The target is a DUF5615 domain-containing protein from an Alphaproteobacteria bacterium.

Target sequence: MAHTGGGHLGLSLRDALLLDMNLPPSVANWLRSEGHDALHVRDLGLSGAPDSEIFARAAADGRIVVTFDLDFGEVAGLLRDAGAGAILLRLRLTTRRHLQERLRAVLSTAAAALEAGAIVVAEDARIRIRLAPSSGG

Starting nanobody, numbered sequentially along its chain: EVQLQESGGGLVQAGGSLRLSCAASGSISSAVYMGWYRQAPGKQREVVAVIYSDGTIKYVDSVKGRFTISRDNAKNTVYLQMNSLKPEDTAVYYCNVLPRRGDYEMEWGKGTLVTVSS

In silico complex, binder last:
């Protein structure tokens, strides 16, 4: 929430994340060790919560949801009016090292897309950025 | 498709300045954002500075107060003014834009090398 010290003339890029149940809590720990503000749904008491509640909490907290188990249409539907986007993991190789590499790549190069409300789709070898179509009405 | 070409890199002493340019082949006025990125040897590419369509500007903490991103929509060009350069700023610098498209795959050009000597 705080643009206070920086105003519009040099705000810091930052990552605030919420990992869903399909990701191990140890990935959130690793993200924190890398300097990111990462929480797991267990940290919020949301382990059994429906996706709609998880995404609502992420939106309220200004956090980017990281998920495996939803397709693009489901994520787009859940992100209504969110201030931040989501990371959708579409990995064939799900080793911890590979997952960490792909998350690091997204966060180092696509943070601006996430801040703009995009869904960033991380695949094994590429990063795709999905925007809702611009509607002229 | 917008093609991007980075320029302005070179060798400079610590404390010096450089101005990077990113020339686009098409209009950048409707882009969601435009940004500068860098990749030091052996490291992953990282964001340096971003300017959004609404004029909001954000920087990575290590360059705040030293670097300034700007754009000239009439010239389809994005700039990065780099002052008070440090050896750790040594990297290949890339620009990128997010076009207003429903599906965009991130791709990178050749970049422009900045070397800061102590």
């Amino acid at each position: 929430m705080a643009h206070t010290g920086g105003g519009h003339l040099g705000l810091s890029l930052r990552d605030a994340l919420l990992l869903d149940m399909n990701l191990p809590p140890s990935v959130a720990n690793w993200l924190r060790s890398e300097g990111h503000d990462a929480l797991h749904v267990r940290d919020l008491g949301l382990s059994g919560a429906p996706d709609s509640e998880i995404f609502a909490r992420a939106a309220a907290d200004g956090r980017i949801v990281v998920t495996f188990d939803l397709d693009f249409g489901e994520v787009a539907g859940l992100l209504r009016d969110a201030g931040a986007g989501a990371i959708l993991l579409r990995l064939r190789l799900t080793t911890r090292r590979h997952l960490q590499e792909r998350l690091r790549a997204v966060l180092s190069t696509a943070a601006a897309a996430l801040e703009a409300g995009a869904i960033v789709v991380a695949e094994d070898a590429r990063i795709r950025i999905r925007l809702a179509p611009s509607s002229g009405g | 498709e917008v093609q991007l070409q980075e320029s302005g890199g070179g060798l400079v002493q610590a404390g010096g300045s450089l101005r990077l340019s990113c020339a686009a082949s098409g209009s950048i006025s409707s882009a969601v954002y435009m940004g500068w990125y860098r990749q030091a040897p052996g490291k992953q590419r990282e964001v340096v500075a971003v300017i959004y369509s609404d004029g909001t500007i954000k920087y990575v903490d290590s360059v705040k107060g030293r670097f300034t991103i700007s754009r000239d929509n009439a010239k389809n060009t994005v700039y990065l003014q780099m002052n008070s350069l440090k050896p750790e700023d040594t990297a290949v610098y890339y620009c990128n834009v997010l076009p207003r498209r429903g599906d965009y795959e991130m791709e990178w050009g050749k970049g422009t090398l900045v070397t800061v000597s102590s």

All structures and binding effects here are computed predictions rather than measurements.

Problem: In the binder's CDR2, Y52 rests against target A112 and hydrogen-bonds to its backbone. Which way does predicted affinity move with Y52W?

Solution: Sharply downward. The model finds no reliable binding pose, perhaps because tryptophan is too bulky beside the target helix. The starting nanobody remains the working design.

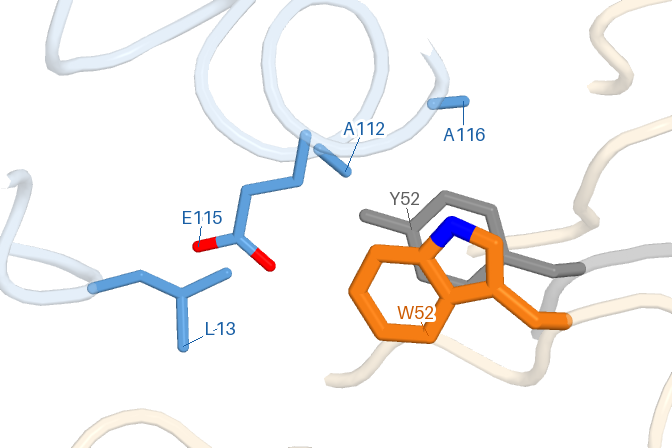
Y52W near target A112, E115 and A116, with the old side chain gray, the new one orange and target residues blue. Throughout, dashed lines are the polar contacts of just the one model drawn; the text counts only contacts that most of the models share.

Problem: Binder Y59, in CDR2, pairs backbones with target L11. M106, in CDR3, touches target T109, I127 and I129 and pairs backbones with I127. What is the predicted effect of Y59I+M106Q on binding?

Solution: Positive, and this becomes the working design. I59 keeps the backbone pairing. Q106 gives up I127 but still touches I129 and hydrogen-bonds to the T109 backbone. Elsewhere, binder V32 reaches target L131, while binder D103 loses its salt bridge to target R130. The glutamine's new bond may help, but neither swap can be credited alone.

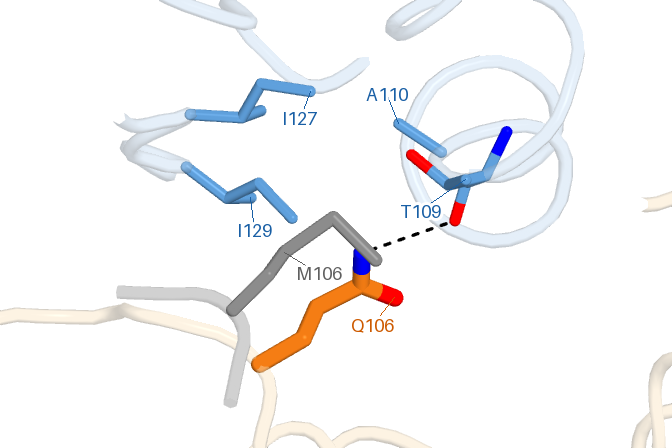
M106Q beside target T109, I127 and I129.

Problem: Binder K58, in CDR2, lies against target L11 and forms a salt bridge with target E115. Is predicted binding preserved in the K58W variant?

Solution: No, it is greatly reduced, and the swap is dropped. W58 touches target L11 and L13, and binder D103 regains its bridge to target R130. An uncharged ring cannot form a salt bridge with E115, though, which probably outweighs those gains.

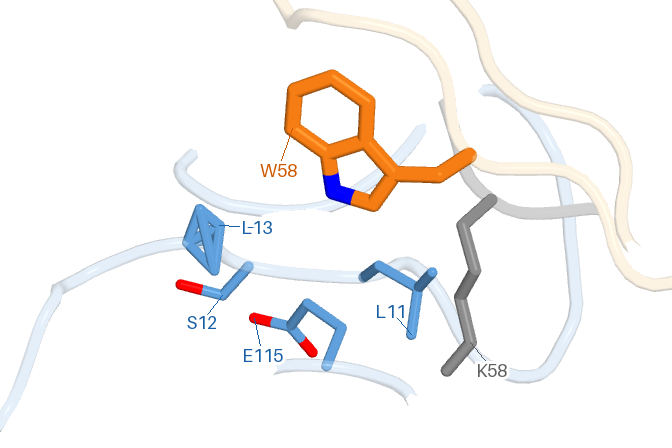
K58W beside target L11, L13 and E115.

Problem: Binder Y52 still contacts target A112 and bonds to its backbone. Good or bad for predicted binding: Y52I?

Solution: Good, and it joins the working design. I52 trades those contacts for packing on target A116. Binder Y33 also reaches A116, while binder Y37 and K58 settle against target A112 and E115, respectively. Alanines leave little relief on a helix, so a compact hydrophobic side chain may let the surfaces close together better than tyrosine or tryptophan does.

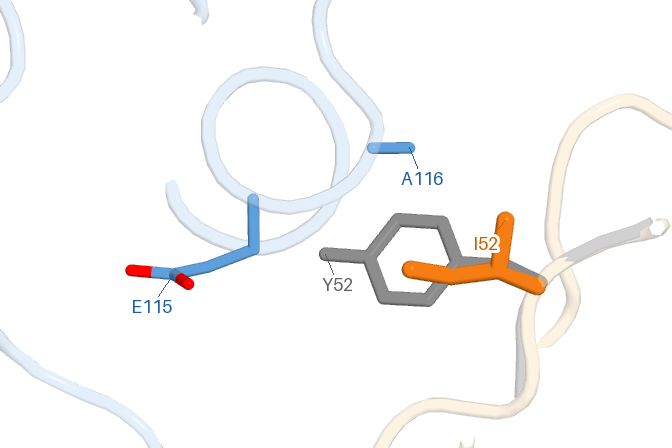
Y52I near target E115 and A116, with the old binder laid onto the new pose.

Problem: Binder S53, in CDR2, has no lasting contact with the target. Does S53N compromise predicted recognition?

Solution: No, recognition is about the same, and the working design keeps serine. N53 makes no lasting contact either, which likely explains the tolerance. A backbone bond between binder G102 and target L131 disappears at no evident cost.

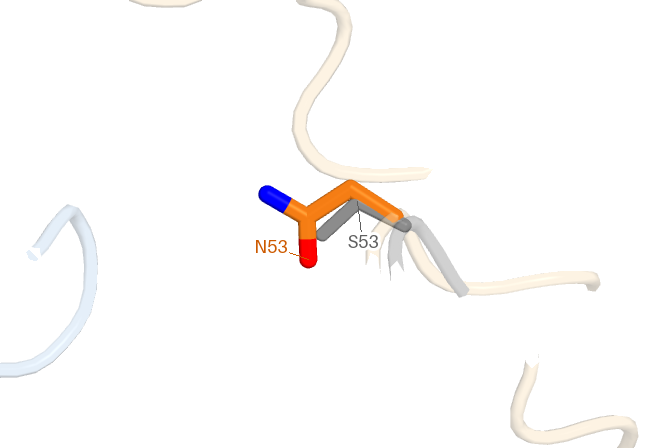
S53N, with no target residue close enough to be drawn.

Problem: Binder Y104, in CDR3, pairs backbones with I129 in a target strand. Does Y104L improve, impair or maintain predicted binding?

Solution: It likely improves binding, and is carried forward. L104 lies against target R130 and L131. The I129 pairing goes, as do the backbone bonds from binder R45 to target S108 and binder G102 to target L131, and the salt bridge from binder D103 to target R128. Leucine's nonpolar fit against L131 and the stalk of R130 may more than repay these losses.

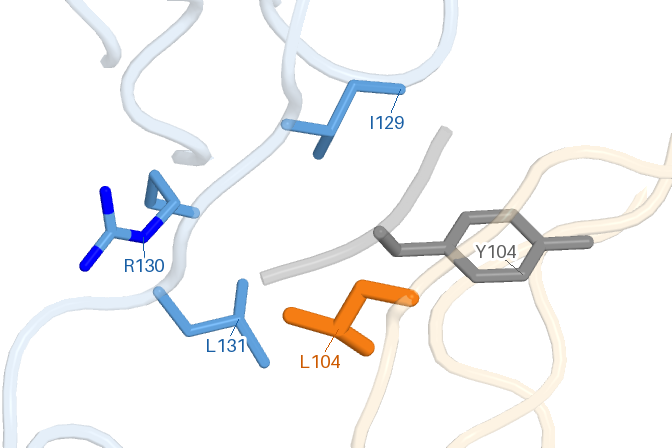
Y104L beside target I129, R130 and L131.

Problem: Binder V32, in CDR1, touches target L131. In which direction does V32L move predicted affinity?

Solution: Downward, so valine stays. L32 touches the same target residue, and the contacts do not explain the decline. The longer side chain may simply fit less comfortably.

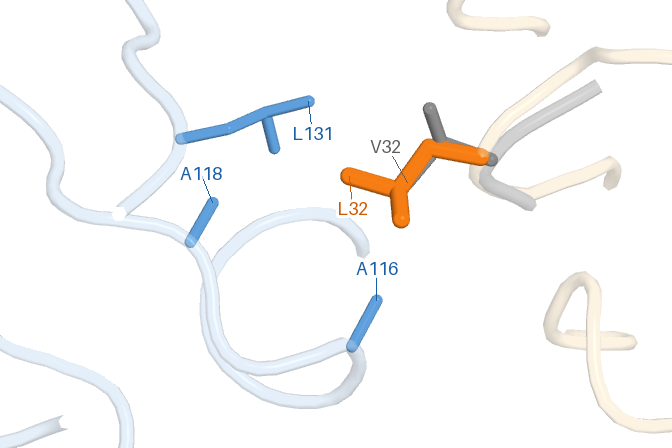
V32L near target A116, A118 and L131.

Problem: Binder K58 now touches target L11, L13 and E115, holding E115 by both a salt bridge and a hydrogen bond to its backbone. Binder Q106 bonds to the target's T109 backbone and touches I129. What does K58R+Q106M do to predicted binding?

Solution: The effect is strongly negative, with no dependable pose, and both swaps are discarded. Arginine keeps the charge but has a broader tip, while methionine lacks glutamine's hydrogen-bonding amide. Either could matter, and this step cannot separate them.

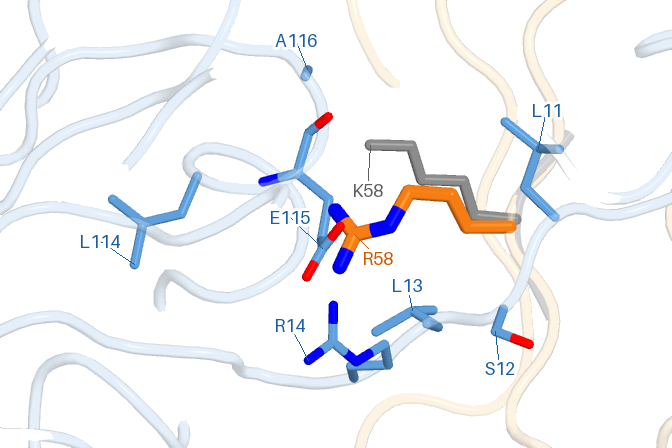
K58R near target L11, L13 and E115, with the variant laid onto the earlier design's pose.

Problem: Binder Q106 sits between the target's helix and strand, contacting T109 and I129. Does predicted binding survive Q106F?

Solution: No, it falls steeply, and glutamine is retained. No convincing pose emerges. A rigid ring probably crowds a space that accepts flexible glutamine or the original methionine, and it cannot hydrogen-bond to T109.

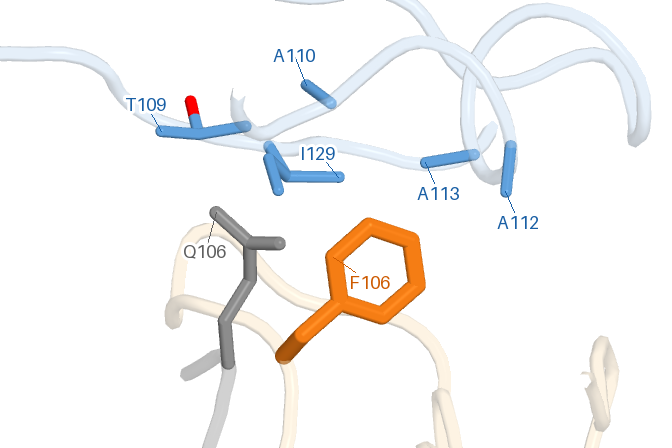
Q106F among target T109, A110, A113 and I129.

Problem: Binder I57, in CDR2, touches G10 and pairs backbones with L11 in a target loop. Is I57F good or bad for predicted binding?

Solution: Very bad, so the working design is unchanged. The model cannot place the binder with confidence. The large ring may obstruct the close approach that backbone pairing needs.

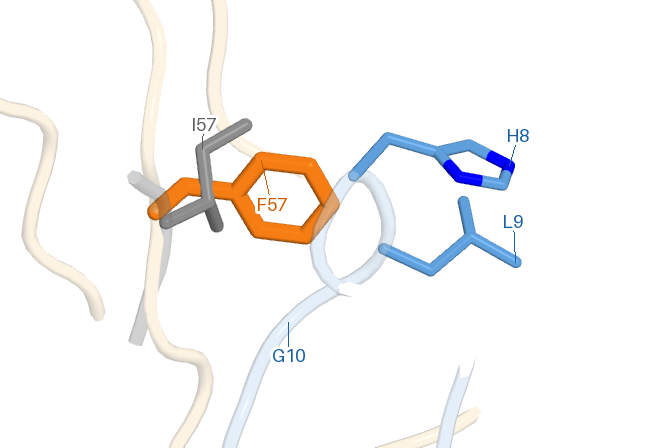
I57F near target H8, L9 and G10, with the variant laid onto the earlier design's pose.

Problem: Binder I52 packs against target A116. Is I52G predicted to compromise recognition of the target?

Solution: Yes, recognition suffers, and isoleucine stays. G52 has no persistent target contact, and a new bond from binder K58 to the backbone of target G83 does not make up for it. This position seems to need enough side chain to reach the helix, without the bulk of an aromatic ring.

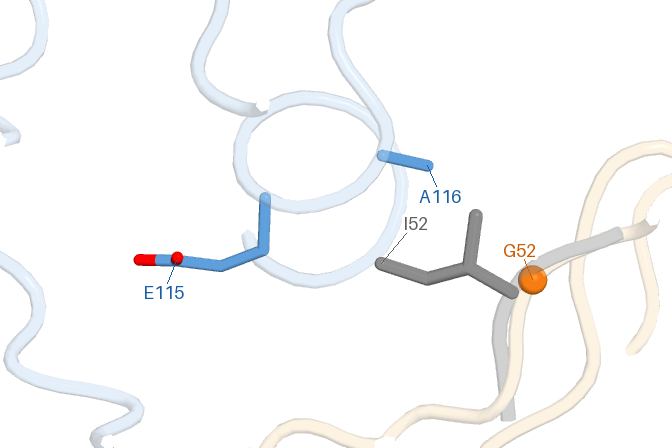
I52G near target E115 and A116.

Problem: Binder I59 now pairs backbones with both L11 and L13 of the target. Estimate whether I59T improves, impairs or maintains binding.

Solution: It likely impairs binding, and is not kept. T59 preserves the backbone bonds, but binder I57 loses touch with target G10. Threonine is branched like isoleucine but smaller and more polar, so it may support this stretch of CDR2 less well.

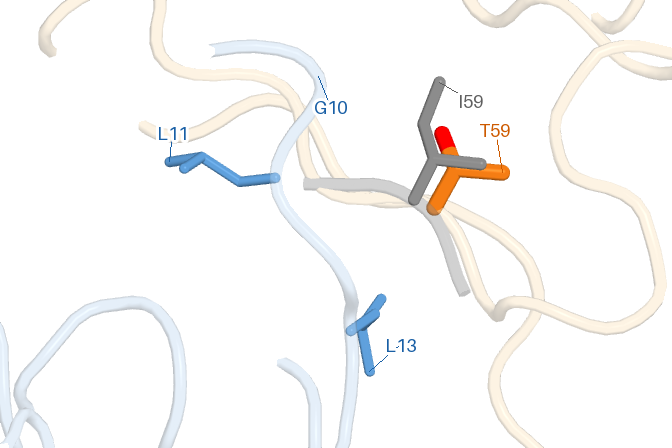
I59T near target G10, L11 and L13.

Problem: With binder I59 still bonded to the backbones of target L11 and L13, where does I59N take predicted affinity?

Solution: Far downward, and I59 is retained. The backbone bonds persist, but the pose shifts. Binder V47 leaves target A112, binder I57 leaves target G10, and binder K58 loses its bond to the backbone of target E115. Asparagine is polar and lacks the branch next to the backbone that isoleucine and threonine share, which may explain why it fares worse than threonine.

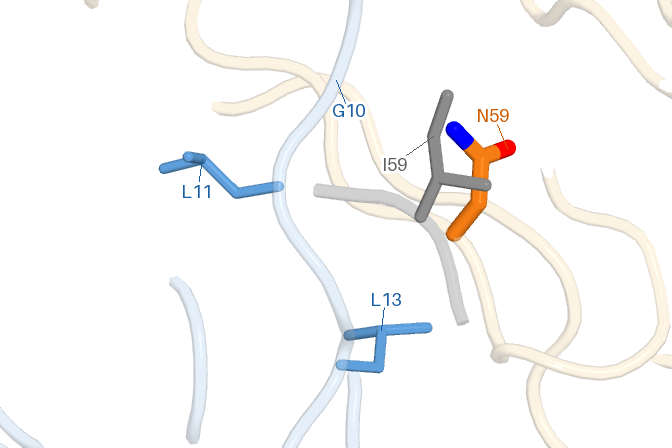
I59N near target G10, L11 and L13.

Problem: Binder I57 touches target G10 with its backbone paired to target L11. How does I57T affect predicted binding?

Solution: Neutral, and the working design keeps isoleucine. T57 holds the L11 pairing but loses G10, so that contact appears dispensable. Together with the phenylalanine result, this suggests that modest size matters more here than hydrophobicity. It also suggests that losing G10 does not by itself explain the declines at binder position 59.

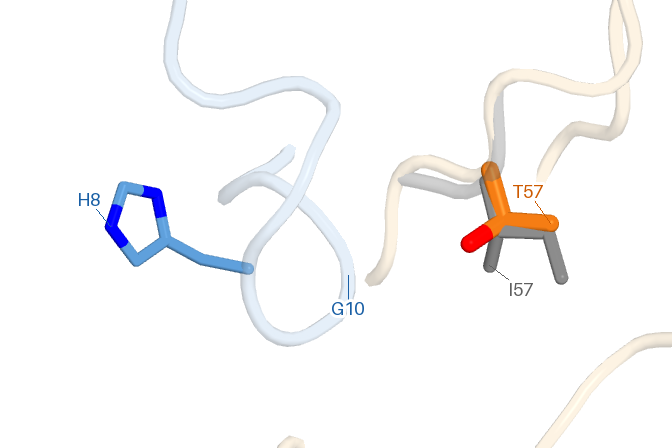
I57T near target H8 and G10.

Problem: Binder Q106 hydrogen-bonds to the backbone of target T109 and rests on target I129. Is predicted binding preserved with Q106Y?

Solution: No, it is much reduced, and the swap is set aside. As with phenylalanine, no trustworthy pose appears. Adding a hydroxyl does not rescue the ring, which points to size and shape as the likely obstacle.

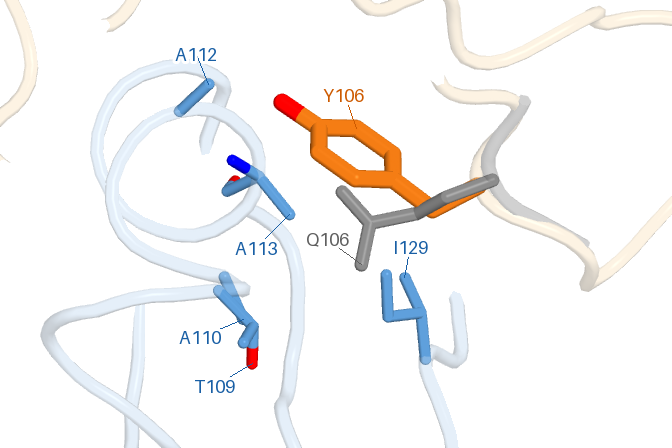
Q106Y among target T109, A110, A113 and I129.

The best design overall carries Y52I+Y59I+Y104L+M106Q. It is predicted to bind far better than the start, with a confidently modelled interface.

Final sequence: EVQLQESGGGLVQAGGSLRLSCAASGSISSAVYMGWYRQAPGKQREVVAVIISDGTIKIVDSVKGRFTISRDNAKNTVYLQMNSLKPEDTAVYYCNVLPRRGDLEQEWGKGTLVTVSS

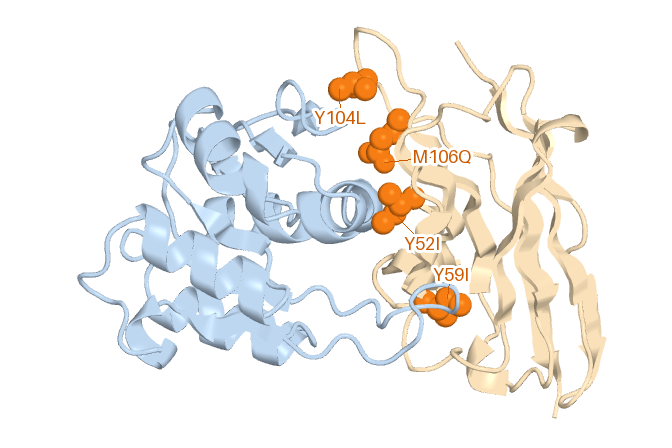
The final complex, with the target pale blue, the binder pale orange and the side chains that differ from the start as orange spheres.

The predictions favor a binder that covers three parts of this target. On the helix from T109 to A116, they favor compact, hydrophobic isoleucine at binder position 52. Binder Y33, Y37, V47, V50 and W108 also pack on this helix, though none was varied.

Along the target loop from G10 to L13, they favor backbone pairing through binder positions 57 and 59, with isoleucine or threonine at 57 and isoleucine at 59. Between them, binder K58 supplies a slender, positively charged side chain that lies on the target's leucines and reaches E115.

Around target I129 to L131, they favor valine at binder position 32, leucine at 104 and a flexible side chain at 106, where glutamine can also bond to the target's T109 backbone.

The modelled results argue against aromatic rings at binder positions 52, 57, 58 and 106, glycine at 52, leucine at 32, small polar residues at 59, and the combination K58R+Q106M.